Engineer: The target is a YrhB domain-containing protein: MLTQDDAVALAKQHVFRLDPDFVVYAEPIVSGDFGWVFGYESNEFLRTENSGDMLAGNAPLLVERQTGAIHTLGTASPVEFYVENYLRTGDPHSSDCD

The starting antibody Fv, numbered sequentially along each chain, is: VH: QVQLQQSGAEVKKPGESLKISCKGSGYTFTNFNIGWVRQMPGKGLEWMGIIDPKESDIRYSPSFQGQVTISADKSISTAYMQWSSLKASDTAMYYCARVPFYVTLKGYYGGTYYLDIWGQGTMVTVSS VL: DIQMTQSPSTLSASVGDRVTITCRASQSIYNALAWYQQKPGKAPKLLIYQASTLQSGVPSRFSGSESGTEFTLTISSLQPDDFATYYCQQSYGGTITFGQGTKLEIK

Computed backbone of the complex, before any changes:
């Protein structure tokens, strides 16, 4: 059982391995019994506020409450779509019809 | 220079198959989605669908679900649209566009989509 | 389904005029709206995203605003290069819908 602070720390470690300049928004996009979904951004954009410095392709991260496992969502659909797939199948990217 | 280069114009007959391409350059291809837009002669813009080339996720507009196939080959920074059997009503200009994804925490869940860089278009003419 | 009603369909104006083009959404879409410019034979070009944020390289005479479900594109002083067709586009809730377009013509 993770706390939100635990989940944020795991997400920070994850994005740091992608790039040391990446930062996680501490407030989740959505949360529930499953865990949390966090967005992240480059520190460069947060500093400059220049739209050219914004990350793109920075799909949100789902952190499981029970295990701390991290799933990278996608950017082709809303966050809700990936969370619903995760809740239904355990895989945010499930292609099965429901 | 960020660029989307589309394959050349096509003249086809009904029932023929077609695959058109959209090659991205000057940016990291897998960091952005590719969206597709149809414009029939003299008409407005119609959304067709989107692909996340990093995760291979595809989402079609309901009007185009089952009508076309969207795909990508990230090893060559290229997205595709494909018809198995063209109809005369498929005559149109087809644009690909780069689609950034931005997370927002204000007032709604998920992100917003907008088309920041457009390909030059591929004219597809389907006639007997 | 979210419908975007764009008005007017055609607008005649002179160089130097202040021009407004309106899109109304059938429900709240928050700031998930973009504006595009398209000239004949050319691909559309992004002008504004997130309702009011100007895309890099777009002249400052273009601006966007929102009030409830009504979104406005304003050109403060029309230039010869601005005669084109303009489209709004929403992206709320995982759907994408374009308005039907506004053709801006020389008076």
């Amino acid at each position: 059982m993770l706390t939100q602070d635990d989940a944020v720390a795991l997400a920070k470690q994850h994005v740091f391995r992608l790039d040391p300049d990446f930062v996680v928004y501490a407030e989740p996009i959505v949360s529930g019994d499953f865990g949390w979904v966090f967005g992240y951004e480059s520190n460069e954009f947060l500093r400059t506020e220049n739209s050219g410095d914004m990350l793109a392709g920075n799909a949100p991260l789902l952190v499981e409450r029970q295990t701390g496992a991290i799933h990278t969502l996608g950017t082709a659909s809303p966050v809700e779509f990936y969370v619903e797939n995760y809740l239904r199948t355990g895989d945010p990217h499930s292609s099965d019809c429901d | 220079q960020v660029q989307l280069q589309q394959s050349g114009a096509e003249v086809k007959k009904p029932g023929e198959s077609l695959k058109i391409s959209c090659k991205g350059s000057g940016y990291t291809f897998t960091n952005f989605n590719i969206g597709w837009v149809r414009q029939m002669p003299g008409k407005g813009l119609e959304w067709m669908g989107i692909i996340d080339p990093k995760e291979s996720d595809i989402r079609y507009s309901p009007s185009f679900q089952g009508q076309v196939t969207i795909s990508a080959d990230k090893s060559i920074s290229t997205a595709y649209m494909q018809w198995s059997s063209l109809k005369a009503s498929d005559t149109a200009m087809y644009y690909c566009a780069r689609v950034p994804f931005y997370v927002t925490l204000k007032g709604y869940y998920g992100g917003t989509y907008y088309l920041d860089i457009w390909g030059q278009g591929t004219m597809v003419t389907v006639s007997s | 389904d979210i419908q975007m009603t764009q008005s007017p369909s055609t607008l005649s104006a002179s160089v130097g005029d202040r021009v407004t083009i309106t899109c109304r959404a059938s429900q709240s879409i928050y700031n998930a709206l973009a504006w595009y410019q398209q000239k004949p034979g050319k691909a559309p070009k992004l002008l504004i995203y997130q309702a009011s944020t100007l895309q890099s390289g777009v002249p400052s005479r273009f601006s966007g605003s929102e009030s409830g479900t009504e979104f406005t594109l304003t050109i403060s002083s029309l230039q010869p290069d601005d005669f084109a067709t303009y489209y709004c586009q929403q992206s709320y809730g995982g759907t994408i819908t374009f308005g039907q377009g506004t053709k801006l013509e020389i008076k």

Analyst: All structures and binding outcomes here are computed predictions, not measurements.

Engineer: Heavy Asp52 hydrogen-bonds to the backbone and side chain of target Thr75, and heavy Arg59 to target Ser77. How would heavy D52K with R59W change the interaction?

Analyst: It is predicted to weaken it. The variant has no reliable pose. Reversing a charge and adding a bulky ring may disrupt those bonds, but neither substitution can be singled out.

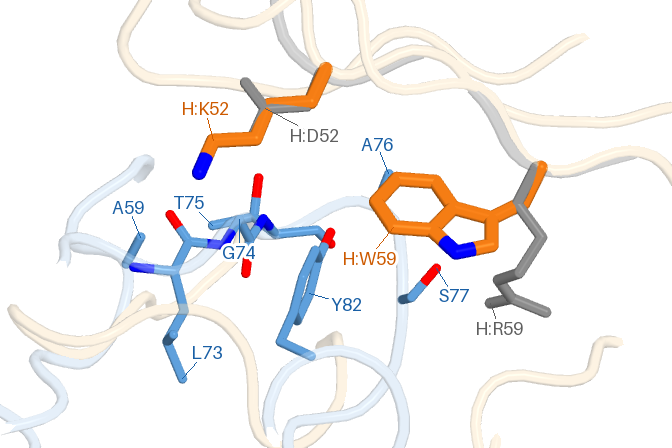
Heavy D52K and R59W overlaid on the earlier pose near target Thr75 and Ser77, with old side chains gray, new ones orange and target residues blue. The close-ups each come from a single predicted structure, whose polar contacts are dashed; the description keeps to bonds found in a majority of the models.

Engineer: Heavy Glu55 rests against target His93, and heavy Phe101 against target Pro60 and Thr75. Is heavy E55Y with F101W an improvement or a regression?

Analyst: A predicted improvement, and it becomes the working design. Tyr55 keeps the histidine contact, while Trp101 keeps both partners and adds target Ala59. The larger ring may cover these loops better, though either substitution could be responsible.

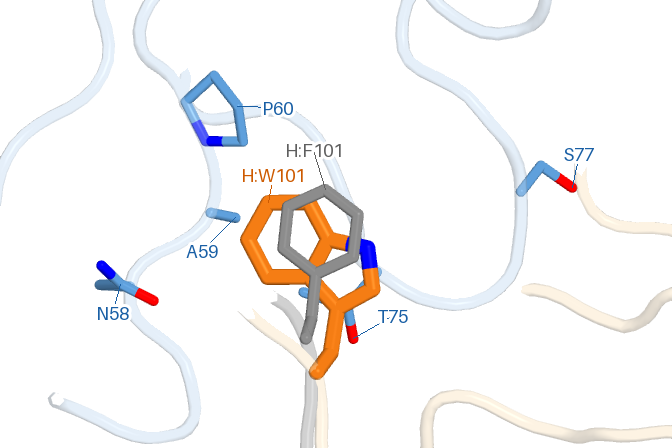
Heavy F101W beside target Ala59, Pro60 and Thr75.

Engineer: Heavy Leu105 lies against target Tyr25, while light Gln50 has no steady partner. Would heavy L105Y with light Q50F be a stronger or weaker candidate?

Analyst: Neither; predicted binding seems equivalent, so both are set aside. Tyr105 only grazes Tyr25, while Phe50 meets target Ser51 and Met54. A loss and a gain may cancel.

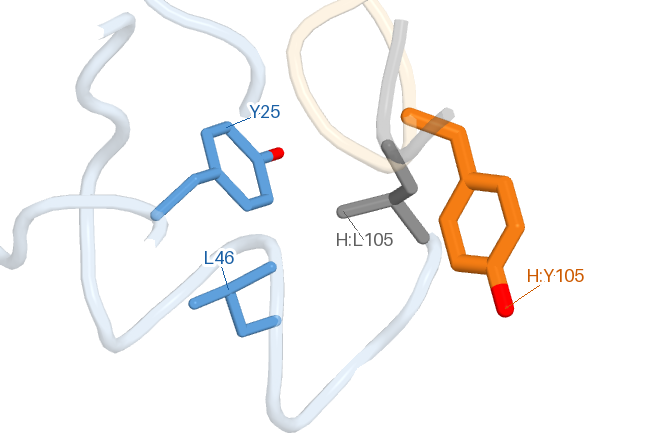
Heavy L105Y near target Tyr25 and Leu46.

Engineer: Heavy Val103 touches target Ile29, and heavy Tyr113 lies against target Thr75, bonding to its backbone. I only have budget for improvements. Does heavy V103Q with Y113K qualify?

Analyst: It doesn't; computed binding is flat. Gln103 merely brushes its neighbours, while Lys113 keeps the backbone bond and touches target Ala76. Heavy Tyr102 gains target Leu55, and heavy Asn33 loses its packing against Thr75, so the trades appear to balance.

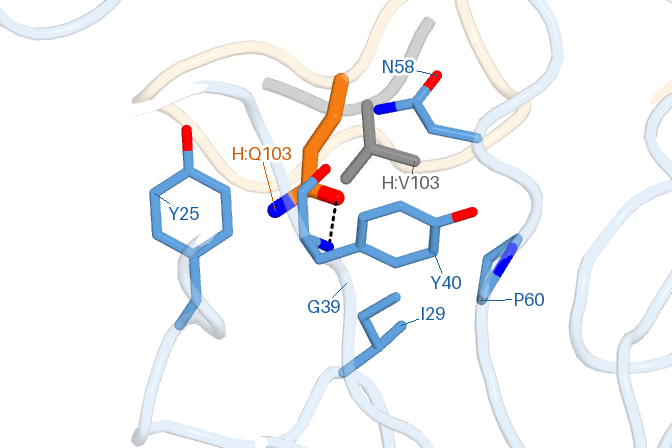
Heavy V103Q among target Tyr25, Ile29, Tyr40 and Asn58.

Engineer: Heavy Asp52 still bonds to target Thr75, and light Gly94 skims target Pro78. Does heavy D52Q with light G94S compromise binding?

Analyst: Yes, in the prediction. Gln52 sits against target Gly74 and Thr75 and keeps the backbone bond, but loses the bond to the threonine's hydroxyl. Ser94 makes no lasting contact. The shorter aspartate may fit better, though the light substitution could contribute.

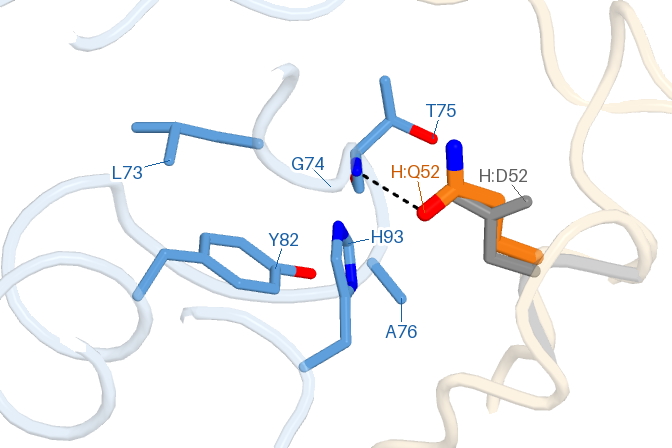
Heavy D52Q beside target Gly74 and Thr75.

Engineer: Heavy Gly110 has no stable contact with the target. How would G110Y change the interaction?

Analyst: It isn't expected to change it, so the working design keeps glycine. Tyr110 reaches target Ile29 on a strand and Val79 on a helix, but that added hydrophobic contact is apparently not enough here.

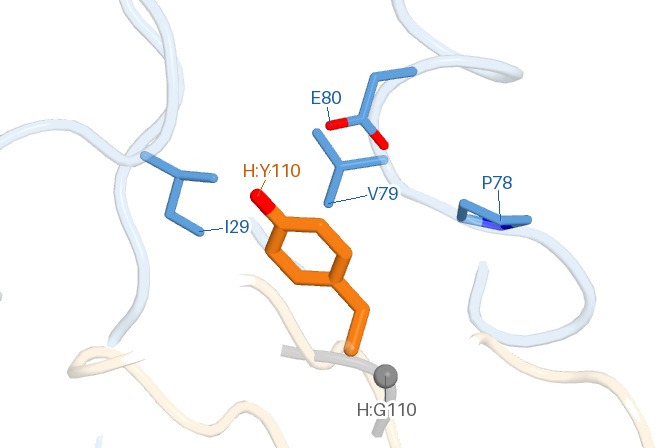
Heavy G110Y near target Ile29 and Val79, with the old binder overlaid on the new pose.

Engineer: Heavy Asn33 packs against target Thr75 and bonds to its backbone and hydroxyl, while heavy Tyr55 touches target His93. Is heavy N33M with Y55D an improvement or a regression?

Analyst: A large predicted regression, with no dependable pose. Methionine cannot reproduce the amide's hydrogen bonds, and aspartate offers little surface to the histidine. Either loss might explain it.

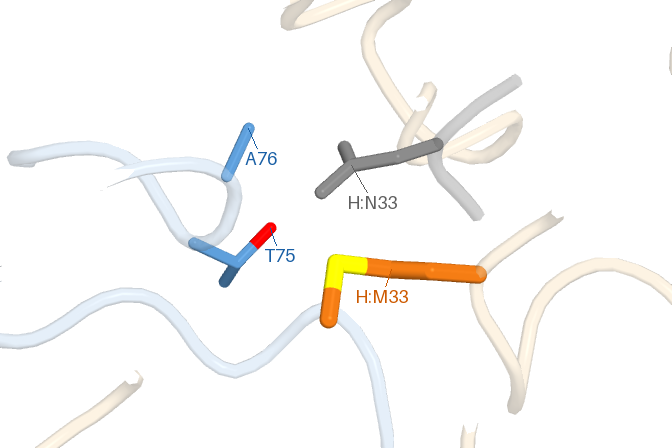
Heavy N33M beside target Thr75 and Ala76.

Engineer: Heavy Phe32 contacts target Ala56, and heavy Asp57 hydrogen-bonds to target Tyr82 and His93. Would heavy F32Y with D57T be stronger or weaker?

Analyst: Weaker, the prediction suggests. Its placement is too uncertain for contacts to show whether the added hydroxyl or the lost carboxylate is to blame.

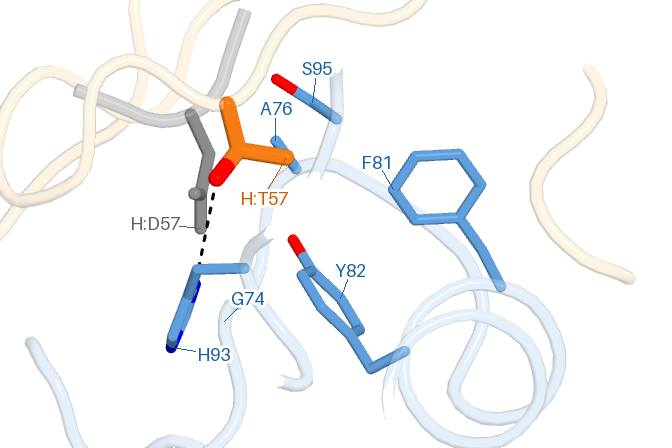
Heavy D57T near target Tyr82 and His93.

Engineer: Heavy Tyr108 has no steady partner, unlike heavy Asp52 with its bonds to target Thr75. Does heavy D52W with Y108S earn a place in my budget?

Analyst: It doesn't; predicted binding goes down, and no clear pose emerges. Tryptophan may be too bulky for this polar spot, although removing Tyr108 could also unsettle heavy CDR3.

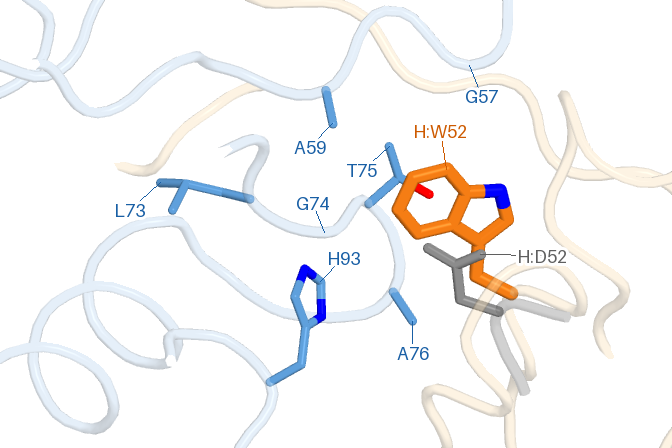
Heavy D52W near target Gly74, Thr75 and Ala76.

Engineer: Heavy Val103 leans on target Ile29, and heavy Gly110 remains without a partner. Does heavy V103L with G110Y compromise binding?

Analyst: No, it's a large predicted improvement, and both join the working design. Leu103 reaches target Tyr25 and Gly39, while Tyr110 covers target Ile29 and Val79. Heavy Trp101 gains packing and a backbone bond with target Gly57, and heavy Tyr102 gains target Leu55. In exchange, heavy Asn31 loses its bond to Gly57, and heavy Phe32 and Asn33 stop packing against target Ala56 and Thr75, respectively.

Since G110Y alone is neutral, the leucine matters, by itself or in partnership. Perhaps it fills a neighbouring hydrophobic spot while the tyrosine takes over Ile29.

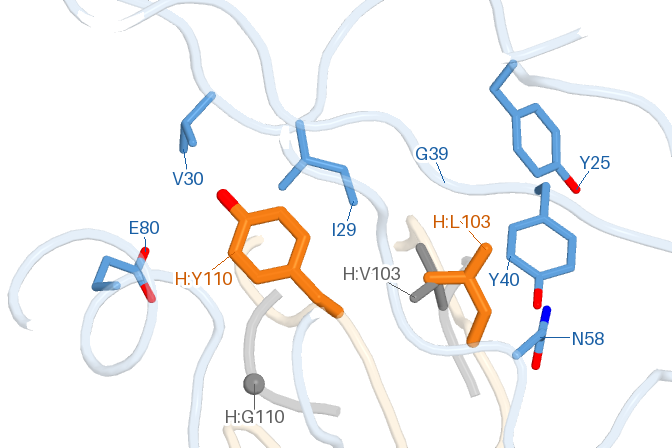
Heavy V103L and G110Y among target Tyr25, Ile29 and Gly39.

Engineer: Light Gln50 now hydrogen-bonds to target Ser51. How would light Q50F alone change the interaction?

Analyst: It is predicted to strengthen it, and the substitution is kept. Phe50 trades that bond for packing against target Ser51 and Met54, and methionine is a good partner for aromatic rings. The earlier variant makes the same contacts without benefit, so L105Y may mask the gain there, or the gain may need the remodelled heavy CDR3.

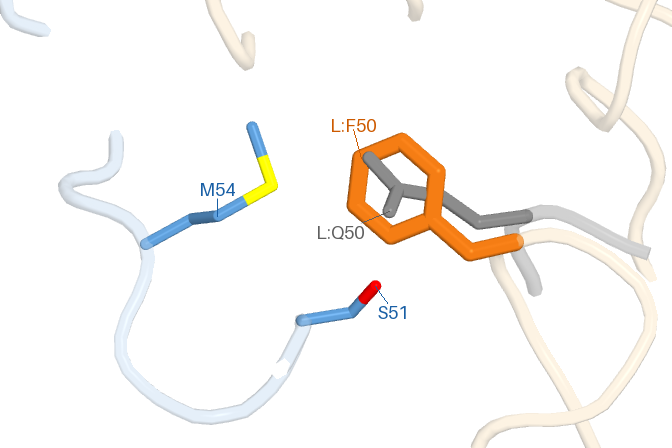
Light Q50F beside target Ser51 and Met54.

Engineer: Heavy Asp57 both bonds to and presses against target Tyr82 and His93, while light Tyr49, in the framework, grazes target Gly52. Is heavy D57G with light Y49K an improvement or a regression?

Analyst: Neither; it is modelled on par and isn't kept. Heavy Gly57 just brushes target Ala76, and Lys49 finds no regular partner. The contacts don't explain why losing those bonds costs so little.

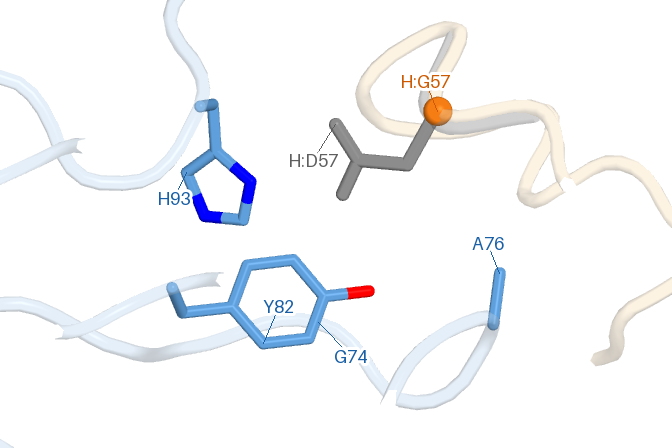
Heavy D57G near target Ala76, Tyr82 and His93.

Engineer: Heavy Asp52 now only skims target Gly74, Thr75 and Ala76, while heavy Asp57 holds target Tyr82 and His93. Would heavy D52S with D57G be a stronger or weaker candidate?

Analyst: Far weaker by prediction, with no trustworthy pose. D57G is tolerated in the previous variant, which points to D52S or to losing both aspartates together. Asp52 may help shape heavy CDR2, since its faint target contacts don't account for the drop.

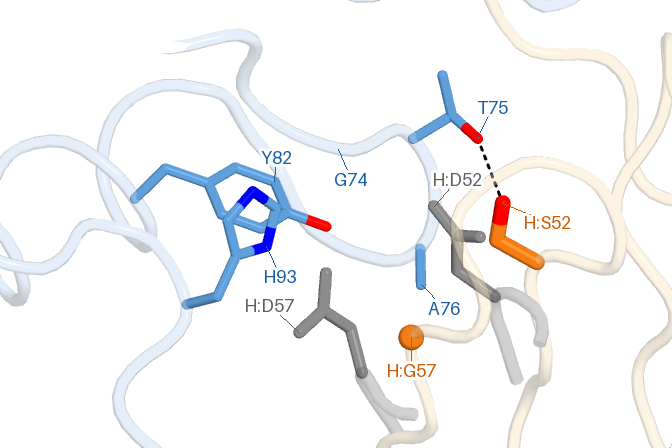
Heavy D52S and D57G near target Thr75, Tyr82 and His93.

Engineer: Heavy Arg59 bonds to the backbone of target Ala76 and touches Ser77 beside it. Heavy Tyr102 spans target Met54, Leu55 and Ala56. Does heavy R59P with Y102I qualify for my budget?

Analyst: It doesn't; computed binding falls sharply. Pro59 touches Ala76 without the bond, and Ile102 retains only Met54. Packing also disappears between heavy Ile50 and target Ala76, heavy Asp57 and target His93, and light Thr53 and target Ser51. Proline may distort the backbone while isoleucine covers less surface, but their shares are unclear.

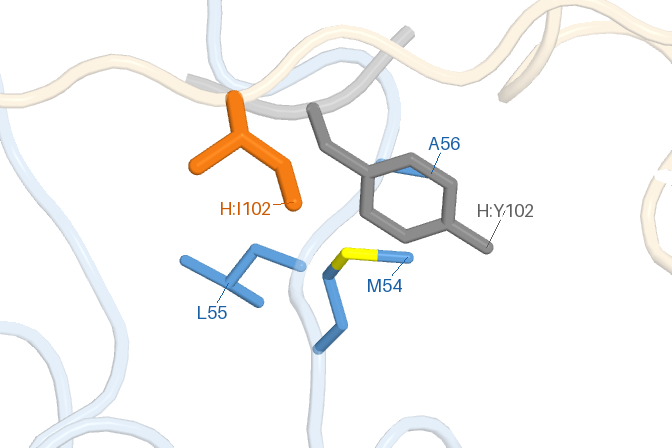
Heavy Y102I beside target Met54, Leu55 and Ala56.

Engineer: With heavy Tyr102 still lying across target Met54 to Ala56, does Y102K alone compromise binding?

Analyst: Yes, it is expected to. Lys102 holds only Met54, and heavy Trp101 loses its packing against target Gly57, although heavy Asp52 regains a bond to the backbone of target Thr75. Lysine and isoleucine give up the same contacts, suggesting that this nonpolar loop suits a broad ring.

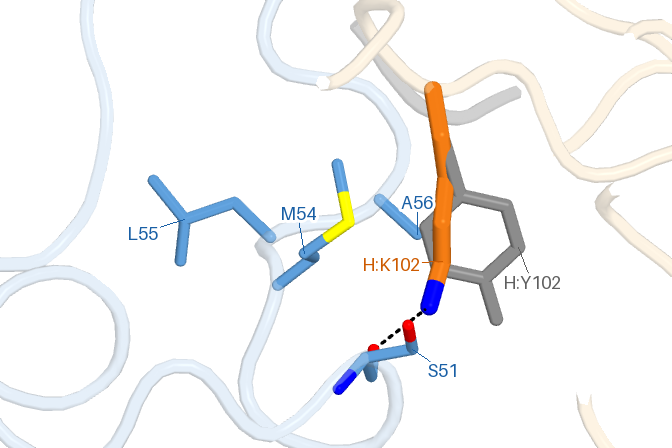
Heavy Y102K near target Met54, Leu55 and Ala56.

Engineer: Which design comes out best overall?

Analyst: The one carrying heavy E55Y, F101W, V103L and G110Y with light Q50F. Its interface is modelled with confidence, and its predicted binding is far better than at the start: VH: QVQLQQSGAEVKKPGESLKISCKGSGYTFTNFNIGWVRQMPGKGLEWMGIIDPKYSDIRYSPSFQGQVTISADKSISTAYMQWSSLKASDTAMYYCARVPWYLTLKGYYYGTYYLDIWGQGTMVTVSS VL: DIQMTQSPSTLSASVGDRVTITCRASQSIYNALAWYQQKPGKAPKLLIYFASTLQSGVPSRFSGSESGTEFTLTISSLQPDDFATYYCQQSYGGTITFGQGTKLEIK

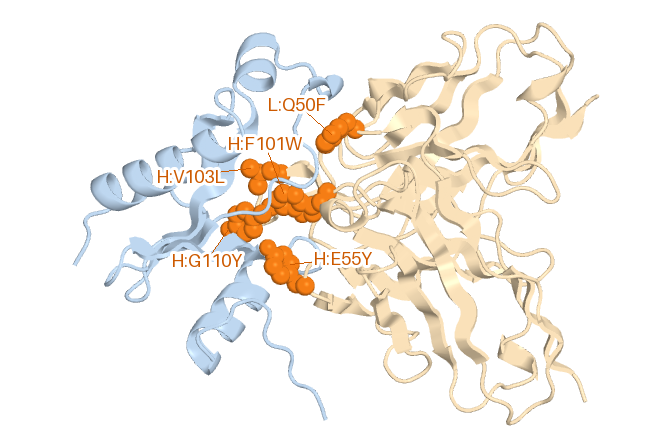
The final complex, with the target pale blue, the binder pale orange and side chains that differ from the start as orange spheres.

Engineer: What does this target want from a binder?

Analyst: The predictions favor broad aromatic side chains over the target loop from Met54 to Pro60, supplied by heavy Trp101, heavy Tyr102 and light Phe50. Single substitutions support the last two most directly. They also favor hydrophobic coverage of target Tyr25, Ile29, Gly39 and Val79 by heavy Leu103, Leu105 and Tyr110, though adding that tyrosine alone brings no gain.

Around target Thr75 and Ala76, they favor keeping the hydrogen-bonding side chains of heavy Asn33, Arg59 and Tyr113, with heavy Asp52 alongside. Lysine can preserve the bond at heavy 113. Heavy Tyr55 and Asp57 meet target His93, although one variant loses that aspartate without cost.

Avoid replacing heavy Asp52 or Asn33, or putting proline or tryptophan at heavy 59. Every such variant has weaker predicted binding, though each carries a second substitution. Avoid trading the ring at heavy 102 for a narrower side chain, too.